Engineer: The target is a ricin B lectin domain-containing protein from Nectriaceae: MIDAQDLNGKTVAFVNFGTNTAIDLSGGHCDPPDGTPCIGWDAVLSENQQWKLVKLRDGPGGLPLFRIQNVKAPGKALDLYNGSSSDNTKITGWSHGSTTNDHQLWYIHPVGEFQNRGNVVMLENYGTNTFVDLYLGGAANGTSVVGWQGSLKALGSHQLWFLKFT

The starting minibinder is: KERILEQIDEIKKYVKENPDDIDTEKLISLLDELQSELKKESIDPDSLNEAEAKLEDFVFSPAFMKGAKHGLKDKLAELFIKLSR

Modelled complex:
């Protein structure tokens, strides 16, 4: 299984375990407005489904914290809207700057490795301890990507993502 | 090991009671093969890996992913994650 410390600087796609759809910054624009939704979409691994992993610091327990920056829109990062811990909180692309923003700080937890499919991760928000979740496990293009309660001990398929190096 | 065997039994029971739109007989056959390899006194790593790979290929096929419901996908995720550790 991979070590999260080795992920800094890597470019990846996140493909949902249960649906085989990827985290997609909707619209495919290079400078979308802040608040542009992240959605599940057929995993074609276009640049708007690719994310650069930037380690900002180590968090509690020595676990690395990442800003997850969109490759098509490099000025936008995976952002938990208003830093809310509520279930079904939207995840969007949002401008990132020189200061850290807890809405945009993520643990990447390796939880498994498959022989033919590679590493599986869960993505946990530093500020809220909620997880990146594909709404109701929906496979349809445009399904919301949201923050939702979870646990590393209760592995729900909505919250499991294959980590695909691009 | 004992927990993995218990999880396989749980999945087999679950799919018999809750048939999704999948090839249930094929799933049970693949789980039986995996279970048989795990119960051997001397586990053959190559045969075990082959049984796991066959199950992976089936579970991640388009037909299975289309037909399987959320509950079955969760149980299989737990099994695969434990097998990977």
């Amino acid at each position: 299984m991979i070590d999260a410390q080795d992920l800094n600087g890597k470019t990846v796609a996140f493909v949902n375990f249960g649906t085989n759809t990827a985290i997609d910054l909707s619209g495919g624009h290079c400078d979308p407005p802040d608040g542009t939704p992240c959605i599940g979409w057929d995993a074609v691994l276009s640049e708007n489904q690719q994310w650069k992993l930037v380690k900002l610091r180590d968090g509690p327990g020595g676990l690395p914290l990442f800003r997850i920056q969109n490759v098509k829109a490099p000025g936008k990062a995976l952002d938990l809207y208003n830093g809310s811990s509520s279930d079904n909180t939207k995840i969007t692309g949002w401008s990132h700057g020189s200061t850290t923003n807890d809405h945009q700080l993520w643990y990447i937890h390796p939880v498994g490795e498959f022989q033919n499919r590679g590493n599986v991760v869960m993505l946990e928000n530093y500020g809220t301890n909620t997880f990146v979740d594909l709404y109701l496990g929906g496979a349809a293009n445009g399904t919301s990507v949201v923050g939702w309660q979870g646990s590393l001990k209760a592995l729900g398929s909505h919250q499991l993502w294959f980590l695909k190096f691009t | 090991k004992e927990r993995i065997l218990e999880q396989i039994d749980e999945i087999k029971k679950y799919v018999k009671e809750n048939p999704d739109d999948i090839d249930t007989e094929k799933l049970i056959s693949l789980l039986d093969e995996l279970q048989s390899e795990l119960k051997k006194e001397s586990i053959d790593p190559d045969s075990l890996n082959e049984a796991e790979a066959k199950l992976e290929d089936f579970v991640f096929s388009p037909a299975f992913m289309k037909g399987a419901k959320h509950g079955l996908k969760d149980k299989l995720a737990e099994l695969f994650i434990k097998l990977s550790r």

Where does it sit?

Analyst: Binder helices 3, 4 and 5 cover a site made mostly of loops: target Phe17 to Asn20, Val111 to Arg117, and Lys153 to Phe162. All structures and binding outcomes here are computational estimates, and none has been measured.

Engineer: Binder His70, on helix 5, hydrogen-bonds to target His158 and packs against it. Is His70Asp worth pursuing?

Analyst: Yes, it is predicted to bind better and becomes the current lead. Asp70 keeps both interactions, and its carboxylate may be a better partner for the target's imidazole.

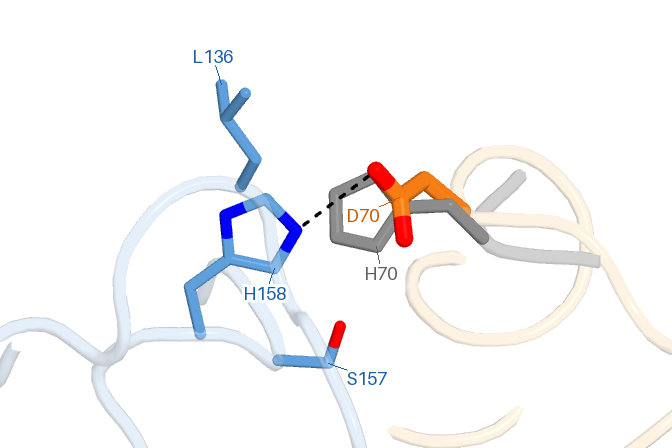
His70Asp near target Ser157 and His158, with the old side chain gray, the new one orange and target residues blue. Throughout, dashed lines are the polar contacts of just the one model drawn; the description keeps to bonds found in a majority of the models.

Engineer: On that helix, Asp74 hydrogen-bonds to target Ser157, and Ile81 touches target Val111, Gly112 and Leu155. How would Asp74Leu with Ile81Met change the interaction?

Analyst: They would be expected to weaken it. Met81 reaches more of the hydrophobic surface, but Leu74 merely rests on target Gly156. Losing the Ser157 hydrogen bonds is a plausible cause, though the mutations aren't separated.

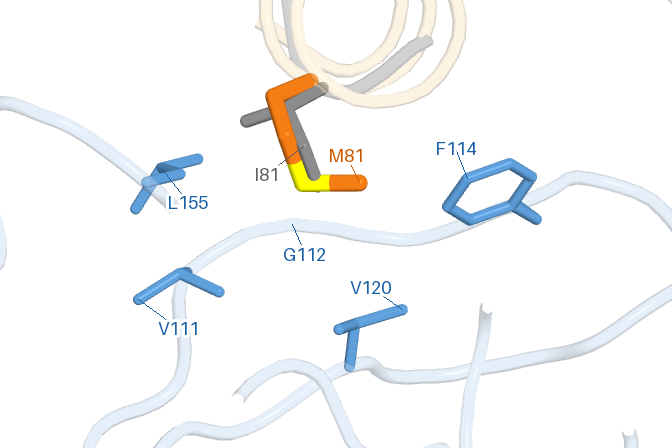
Ile81Met with target Val111, Gly112, Phe114, Val120 and Leu155.

Engineer: Phe60, on helix 3, lies against target Phe17, Phe114, Arg117 and Phe162, and Ala77 also touches Phe17. Would dropping Phe60Val with Ala77Ser mean missing a better binder?

Analyst: No, predicted binding declines, and no reliable bound arrangement emerges. A smaller residue at 60 and a polar one at 77 may both suit this aromatic patch poorly.

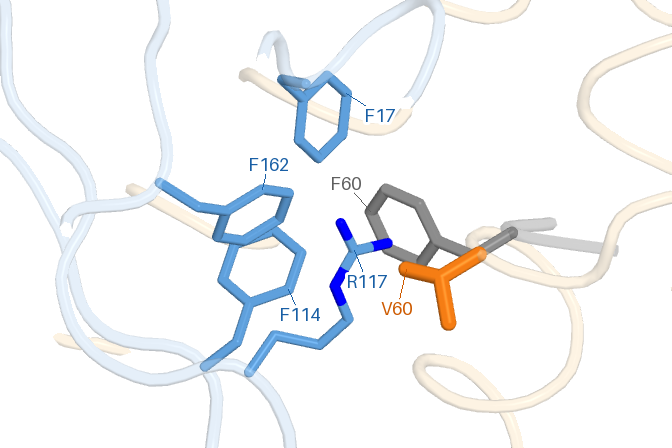
Phe60Val with target Phe17, Phe114, Arg117 and Phe162.

Engineer: Glu78, on helix 5, has no consistent target contact. Would I regret ordering Glu78Asp?

Analyst: Not really; predicted binding is about unchanged. The shorter acid finds no lasting partner either, and Glu78 stays.

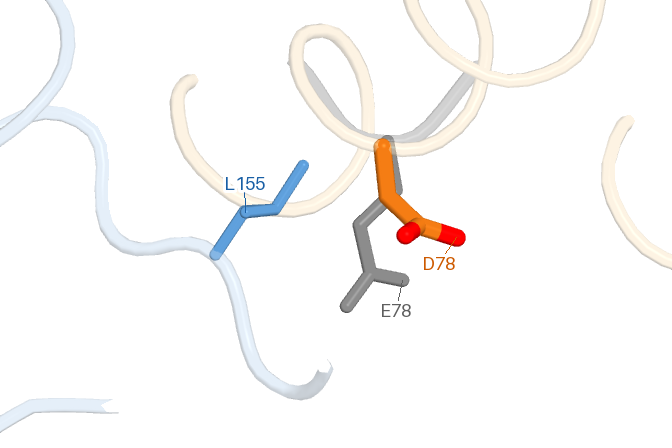
Glu78Asp near target Leu155.

Engineer: Ala53, on helix 3, grazes target Asn116, while Phe80, on helix 5, rests on target Phe114. Is Ala53Met with Phe80Trp a gain or a loss?

Analyst: A predicted loss. Met53 only brushes target Gln115 and Asn116, Trp80 still meets Phe114, and binder Asn49 stops packing on Gln115. Extra bulk at either position may disturb the fit.

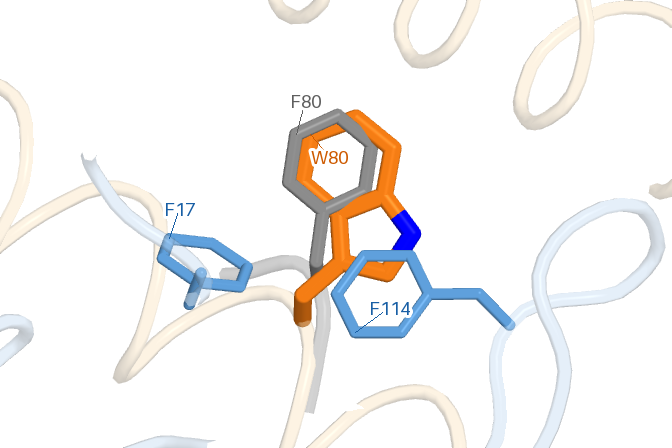
Phe80Trp with target Phe17 and Phe114.

Engineer: Ser84, near the binder's end, touches target Gly112 and Glu113 and hydrogen-bonds to the latter's backbone. Is Ser84Leu worth pursuing?

Analyst: Not for binding, which is modelled as about the same, so serine stays. Leu84 loses those contacts, but binder Ile81 picks up target Phe17 and Phe114, perhaps compensating.

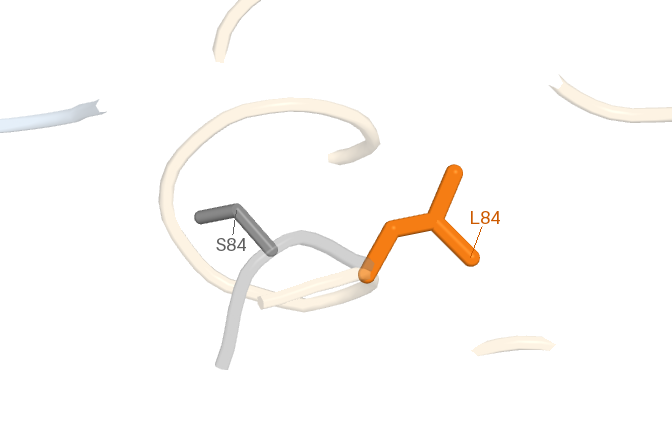
Ser84Leu, with the old binder overlaid on the new pose and no target residue close enough to draw.

Engineer: Met65, on helix 4, packs against target Gly18. How would Met65Leu change the interaction?

Analyst: It is predicted to strengthen it, and this mutant becomes the current lead. Leu65 covers target Gly18 and Thr19. A branched, less flexible hydrophobic side chain may settle more neatly on that loop.

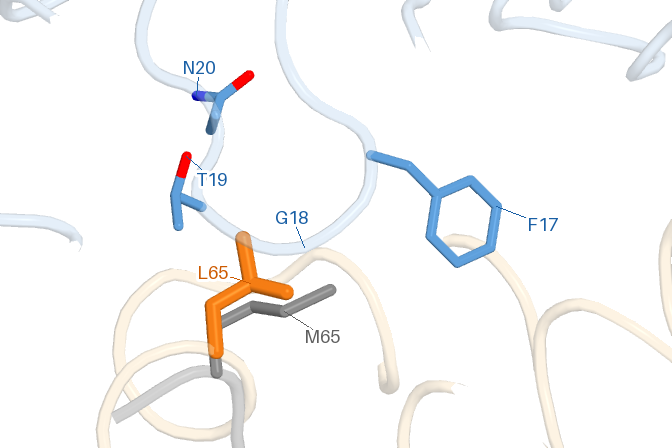
Met65Leu beside target Phe17, Gly18, Thr19 and Asn20.

Engineer: Lys73, on helix 5, lies on target Gly18 and hydrogen-bonds to its backbone. Ile81 touches target Val111 and Leu155. Would skipping Lys73Glu with Ile81Tyr mean missing a better binder?

Analyst: No, predicted binding falls sharply. Glu73 turns to target Ser157, and Tyr81 gains no new partner. Glutamate cannot donate a hydrogen bond to a backbone carbonyl as lysine can, and tyrosine may be too bulky; either could contribute.

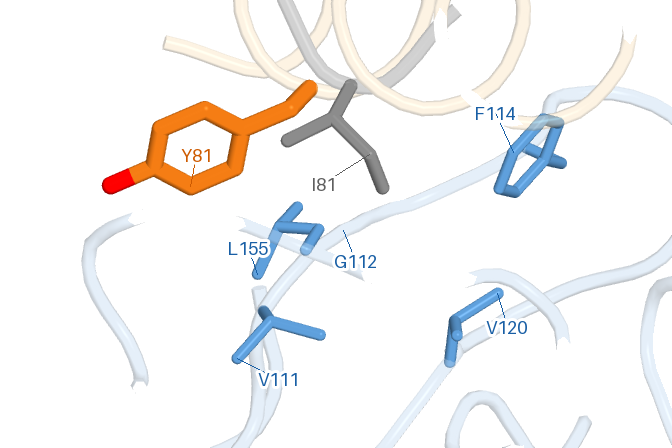
Ile81Tyr with target Val111, Gly112, Phe114, Val120 and Leu155.

Engineer: Binder Lys16, on helix 1, doesn't engage the target. Would I regret ordering Lys16Arg?

Analyst: Not really; computed binding hardly moves. Arginine keeps the charge and also stays clear of the target. It isn't carried forward.

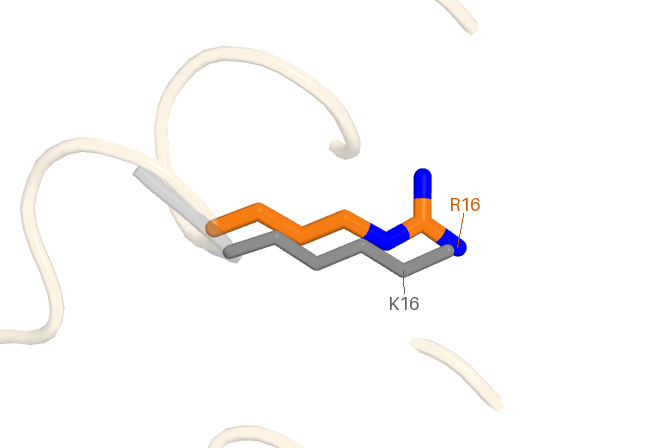
Lys16Arg, with no target residue close enough to draw.

Engineer: Neither Pro45, on helix 3, nor Lys82, on helix 5, holds a steady contact. Is Pro45Gln with Lys82Ala a gain or a loss?

Analyst: A predicted gain, and both enter the current lead. Neither new residue engages the target, but binder Glu56 now packs on target Arg117 and hydrogen-bonds to its backbone. The effect may be indirect; contacts at the mutated positions don't explain it.

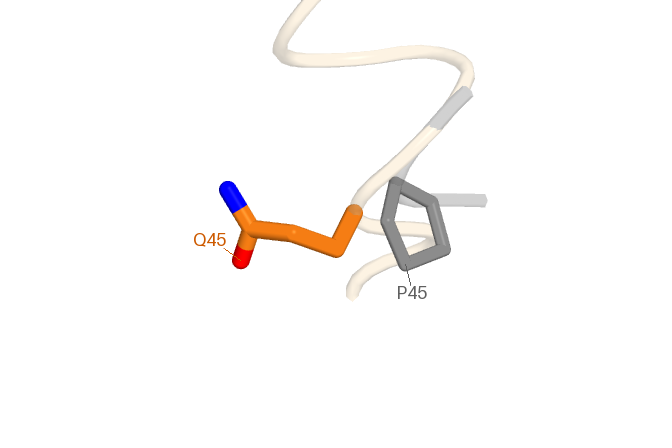
Pro45Gln, with no target residue near enough to show.

Engineer: Asp57, on helix 3, skims target Asn116, and Phe60 sits among target Phe17, Phe114, Arg117 and Phe162. Is Asp57Leu with Phe60Tyr worth pursuing?

Analyst: No, it is predicted to bind worse. Leu57 has no stable contact. Tyr60 hydrogen-bonds to the Phe17 backbone but loses Phe114, and binder Leu65 leaves target Gly18. The hydroxyl may shift the ring unfavorably, though removing the acid at 57 could also matter.

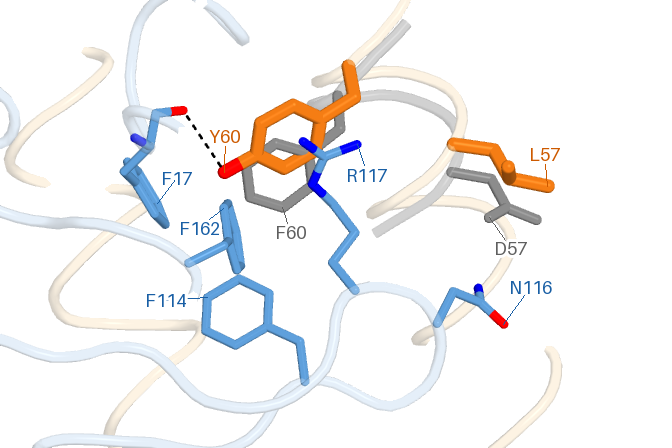
Phe60Tyr and Asp57Leu with target Phe17, Phe114, Asn116, Arg117 and Phe162.

Engineer: Ser42, in a binder loop, has no regular target partner. How would Ser42Asn change the interaction?

Analyst: It likely wouldn't change predicted binding, so serine stays. Asn42 has no partner either. Binder Glu56 loses its hydrogen bond to target Arg117, apparently at little cost.

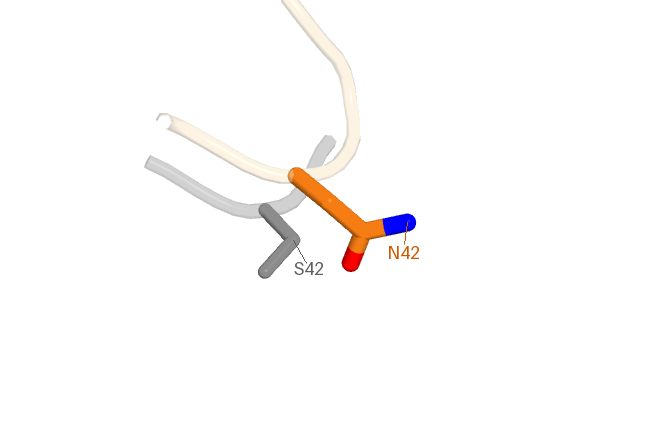
Ser42Asn, with no target residue within drawing range.

Engineer: Phe80 rests on target Phe114, and Ser84 meets target Gly112 and Glu113. Would dropping Phe80Tyr with Ser84Asn mean missing a better binder?

Analyst: No, it is predicted to bind far worse. Tyr80 keeps Phe114 and Asn84 keeps the Glu113 backbone bond, while the Gly112 contact goes and binder Ile81 loses target Leu160. That hardly explains so large a drop. Since position 84 tolerates leucine, the hydroxyl at 80 is a suspect, but it isn't tested alone.

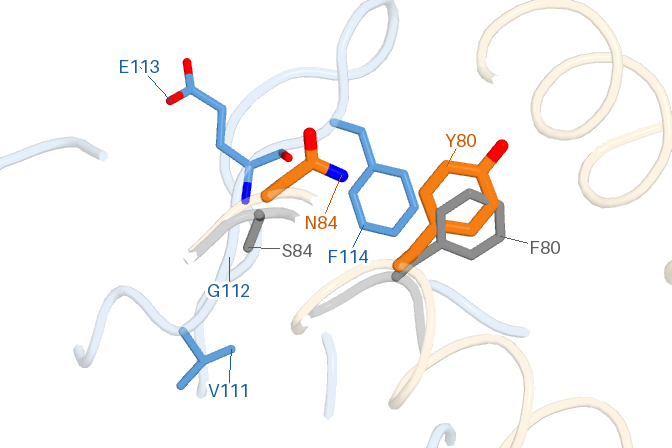
Ser84Asn and Phe80Tyr with target Val111, Gly112, Glu113 and Phe114.

Engineer: Ala53 lightly touches target Gln115 and Asn116, and Ile81 packs on target Val111, Leu155 and Leu160. Would I regret ordering Ala53Gly with Ile81Val?

Analyst: No, predicted binding improves, making this the current lead. The Gly53 backbone hydrogen-bonds to Asn116, Val81 sits on target Phe114 and Leu155, and binder Glu52 and Glu56 now pack on Gln115. Smaller side chains may let the helices approach more closely, though neither mutation can take sole credit.

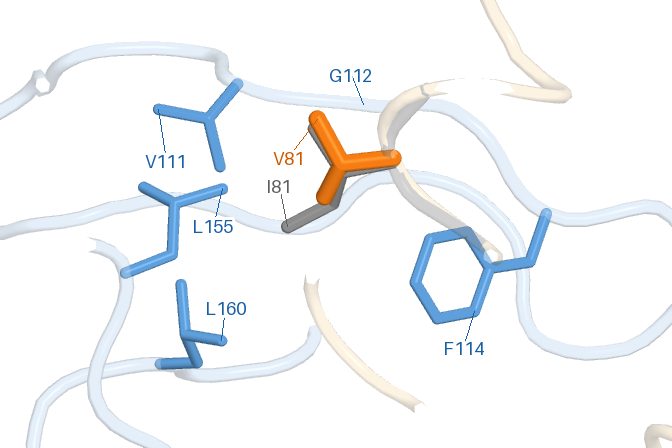
Ile81Val with target Val111, Gly112, Phe114, Leu155 and Leu160.

Engineer: Leu65 covers target Gly18 and Thr19. Is Leu65Arg a gain or a loss?

Analyst: A large predicted loss. Arg65 hydrogen-bonds to target Asn20 and the Phe17 backbone, and binder Asp57 gains a salt bridge to target Arg117. However, the Thr19 packing and Gly53's bond to Asn116 disappear. The long, charged side chain probably shifts the binder, costing more than the new polar contacts repay.

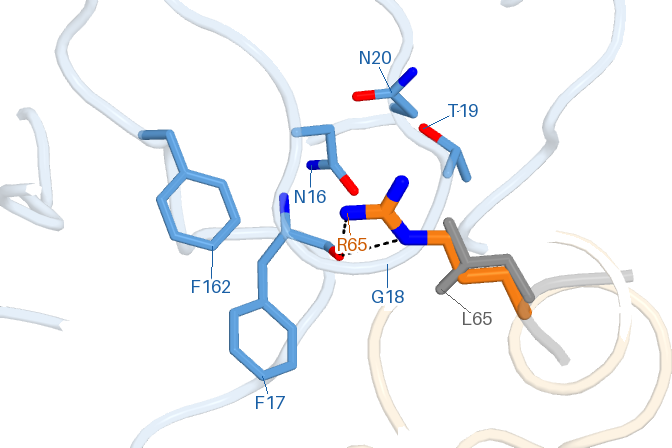
Leu65Arg with target Phe17, Gly18, Thr19, Asn20 and Phe162.

Engineer: Binder Lys13, on helix 1, makes no lasting target contact. Is Lys13Glu worth pursuing?

Analyst: Not for binding; the prediction is about the same, and lysine stays. Glu13 is also off the interface, presumably why reversing the charge matters little.

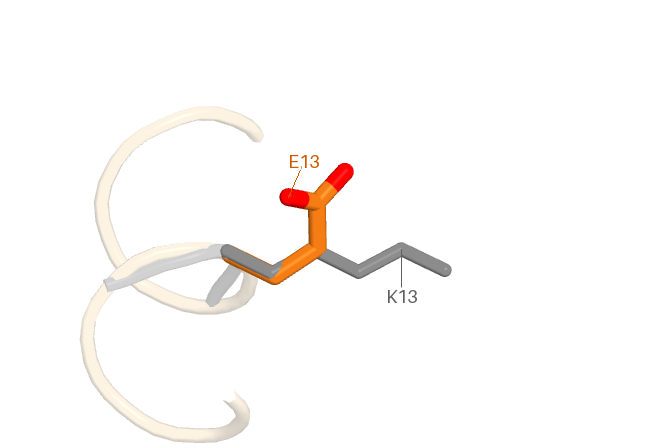
Lys13Glu, with no target residue close enough to draw.

Engineer: Glu2 and Gln7, on that helix, also lack steady contacts. How would Glu2Gln with Gln7Ile change the interaction?

Analyst: They are expected to leave it much as it is. Neither replacement engages the target, and neither is kept.

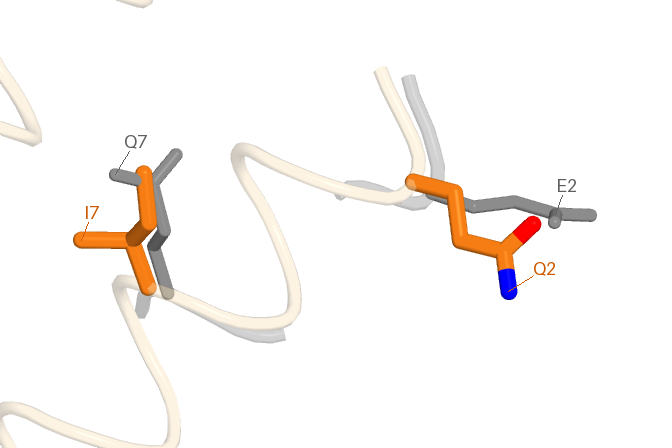
Glu2Gln and Gln7Ile, with no target residue nearby to show.

Engineer: Which design comes out best overall?

Analyst: The one carrying Pro45Gln, Ala53Gly, Met65Leu, His70Asp, Ile81Val and Lys82Ala. It is predicted to bind far better than the start, with a confidently modelled interface: KERILEQIDEIKKYVKENPDDIDTEKLISLLDELQSELKKESIDQDSLNEAEGKLEDFVFSPAFLKGAKDGLKDKLAELFVALSR

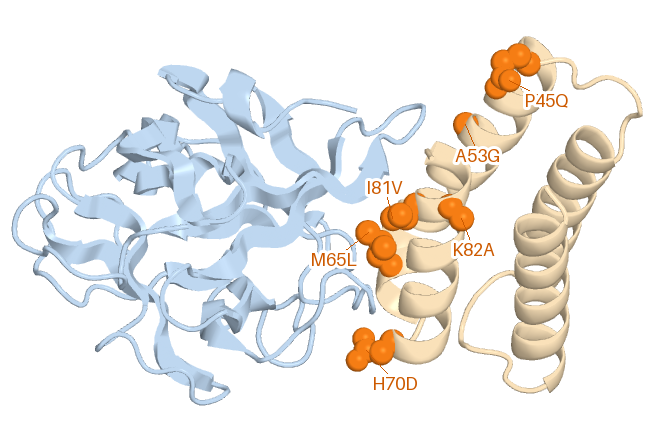
The final complex, with the target pale blue, the binder pale orange and side chains that differ from the start as orange spheres.

Engineer: So what does this target want from a binder?

Analyst: The predictions favor a close-fitting hydrophobic center: binder Phe60, Ala77, Phe80 and Val81 against target Phe17, Phe114, Leu155 and Phe162, with Leu65 over target Gly18 and Thr19.

Around it, they favor polar partners. Binder Asp70 meets target His158, Asp74 meets Ser157, and Lys73 meets the Gly18 backbone. On helix 3, Asn49, Glu52, Glu56 and Asp57 engage the target's Gln115 to Arg117 loop, with Gly53 apparently leaving room. The tested positions on helix 1 matter little.

They disfavor arginine at 65. Less certainly, because these come from paired mutations, avoid added bulk at 53 or 81, replacing the phenylalanines at 60 or 80, and giving up the hydrogen bonds that Lys73 and Asp74 make.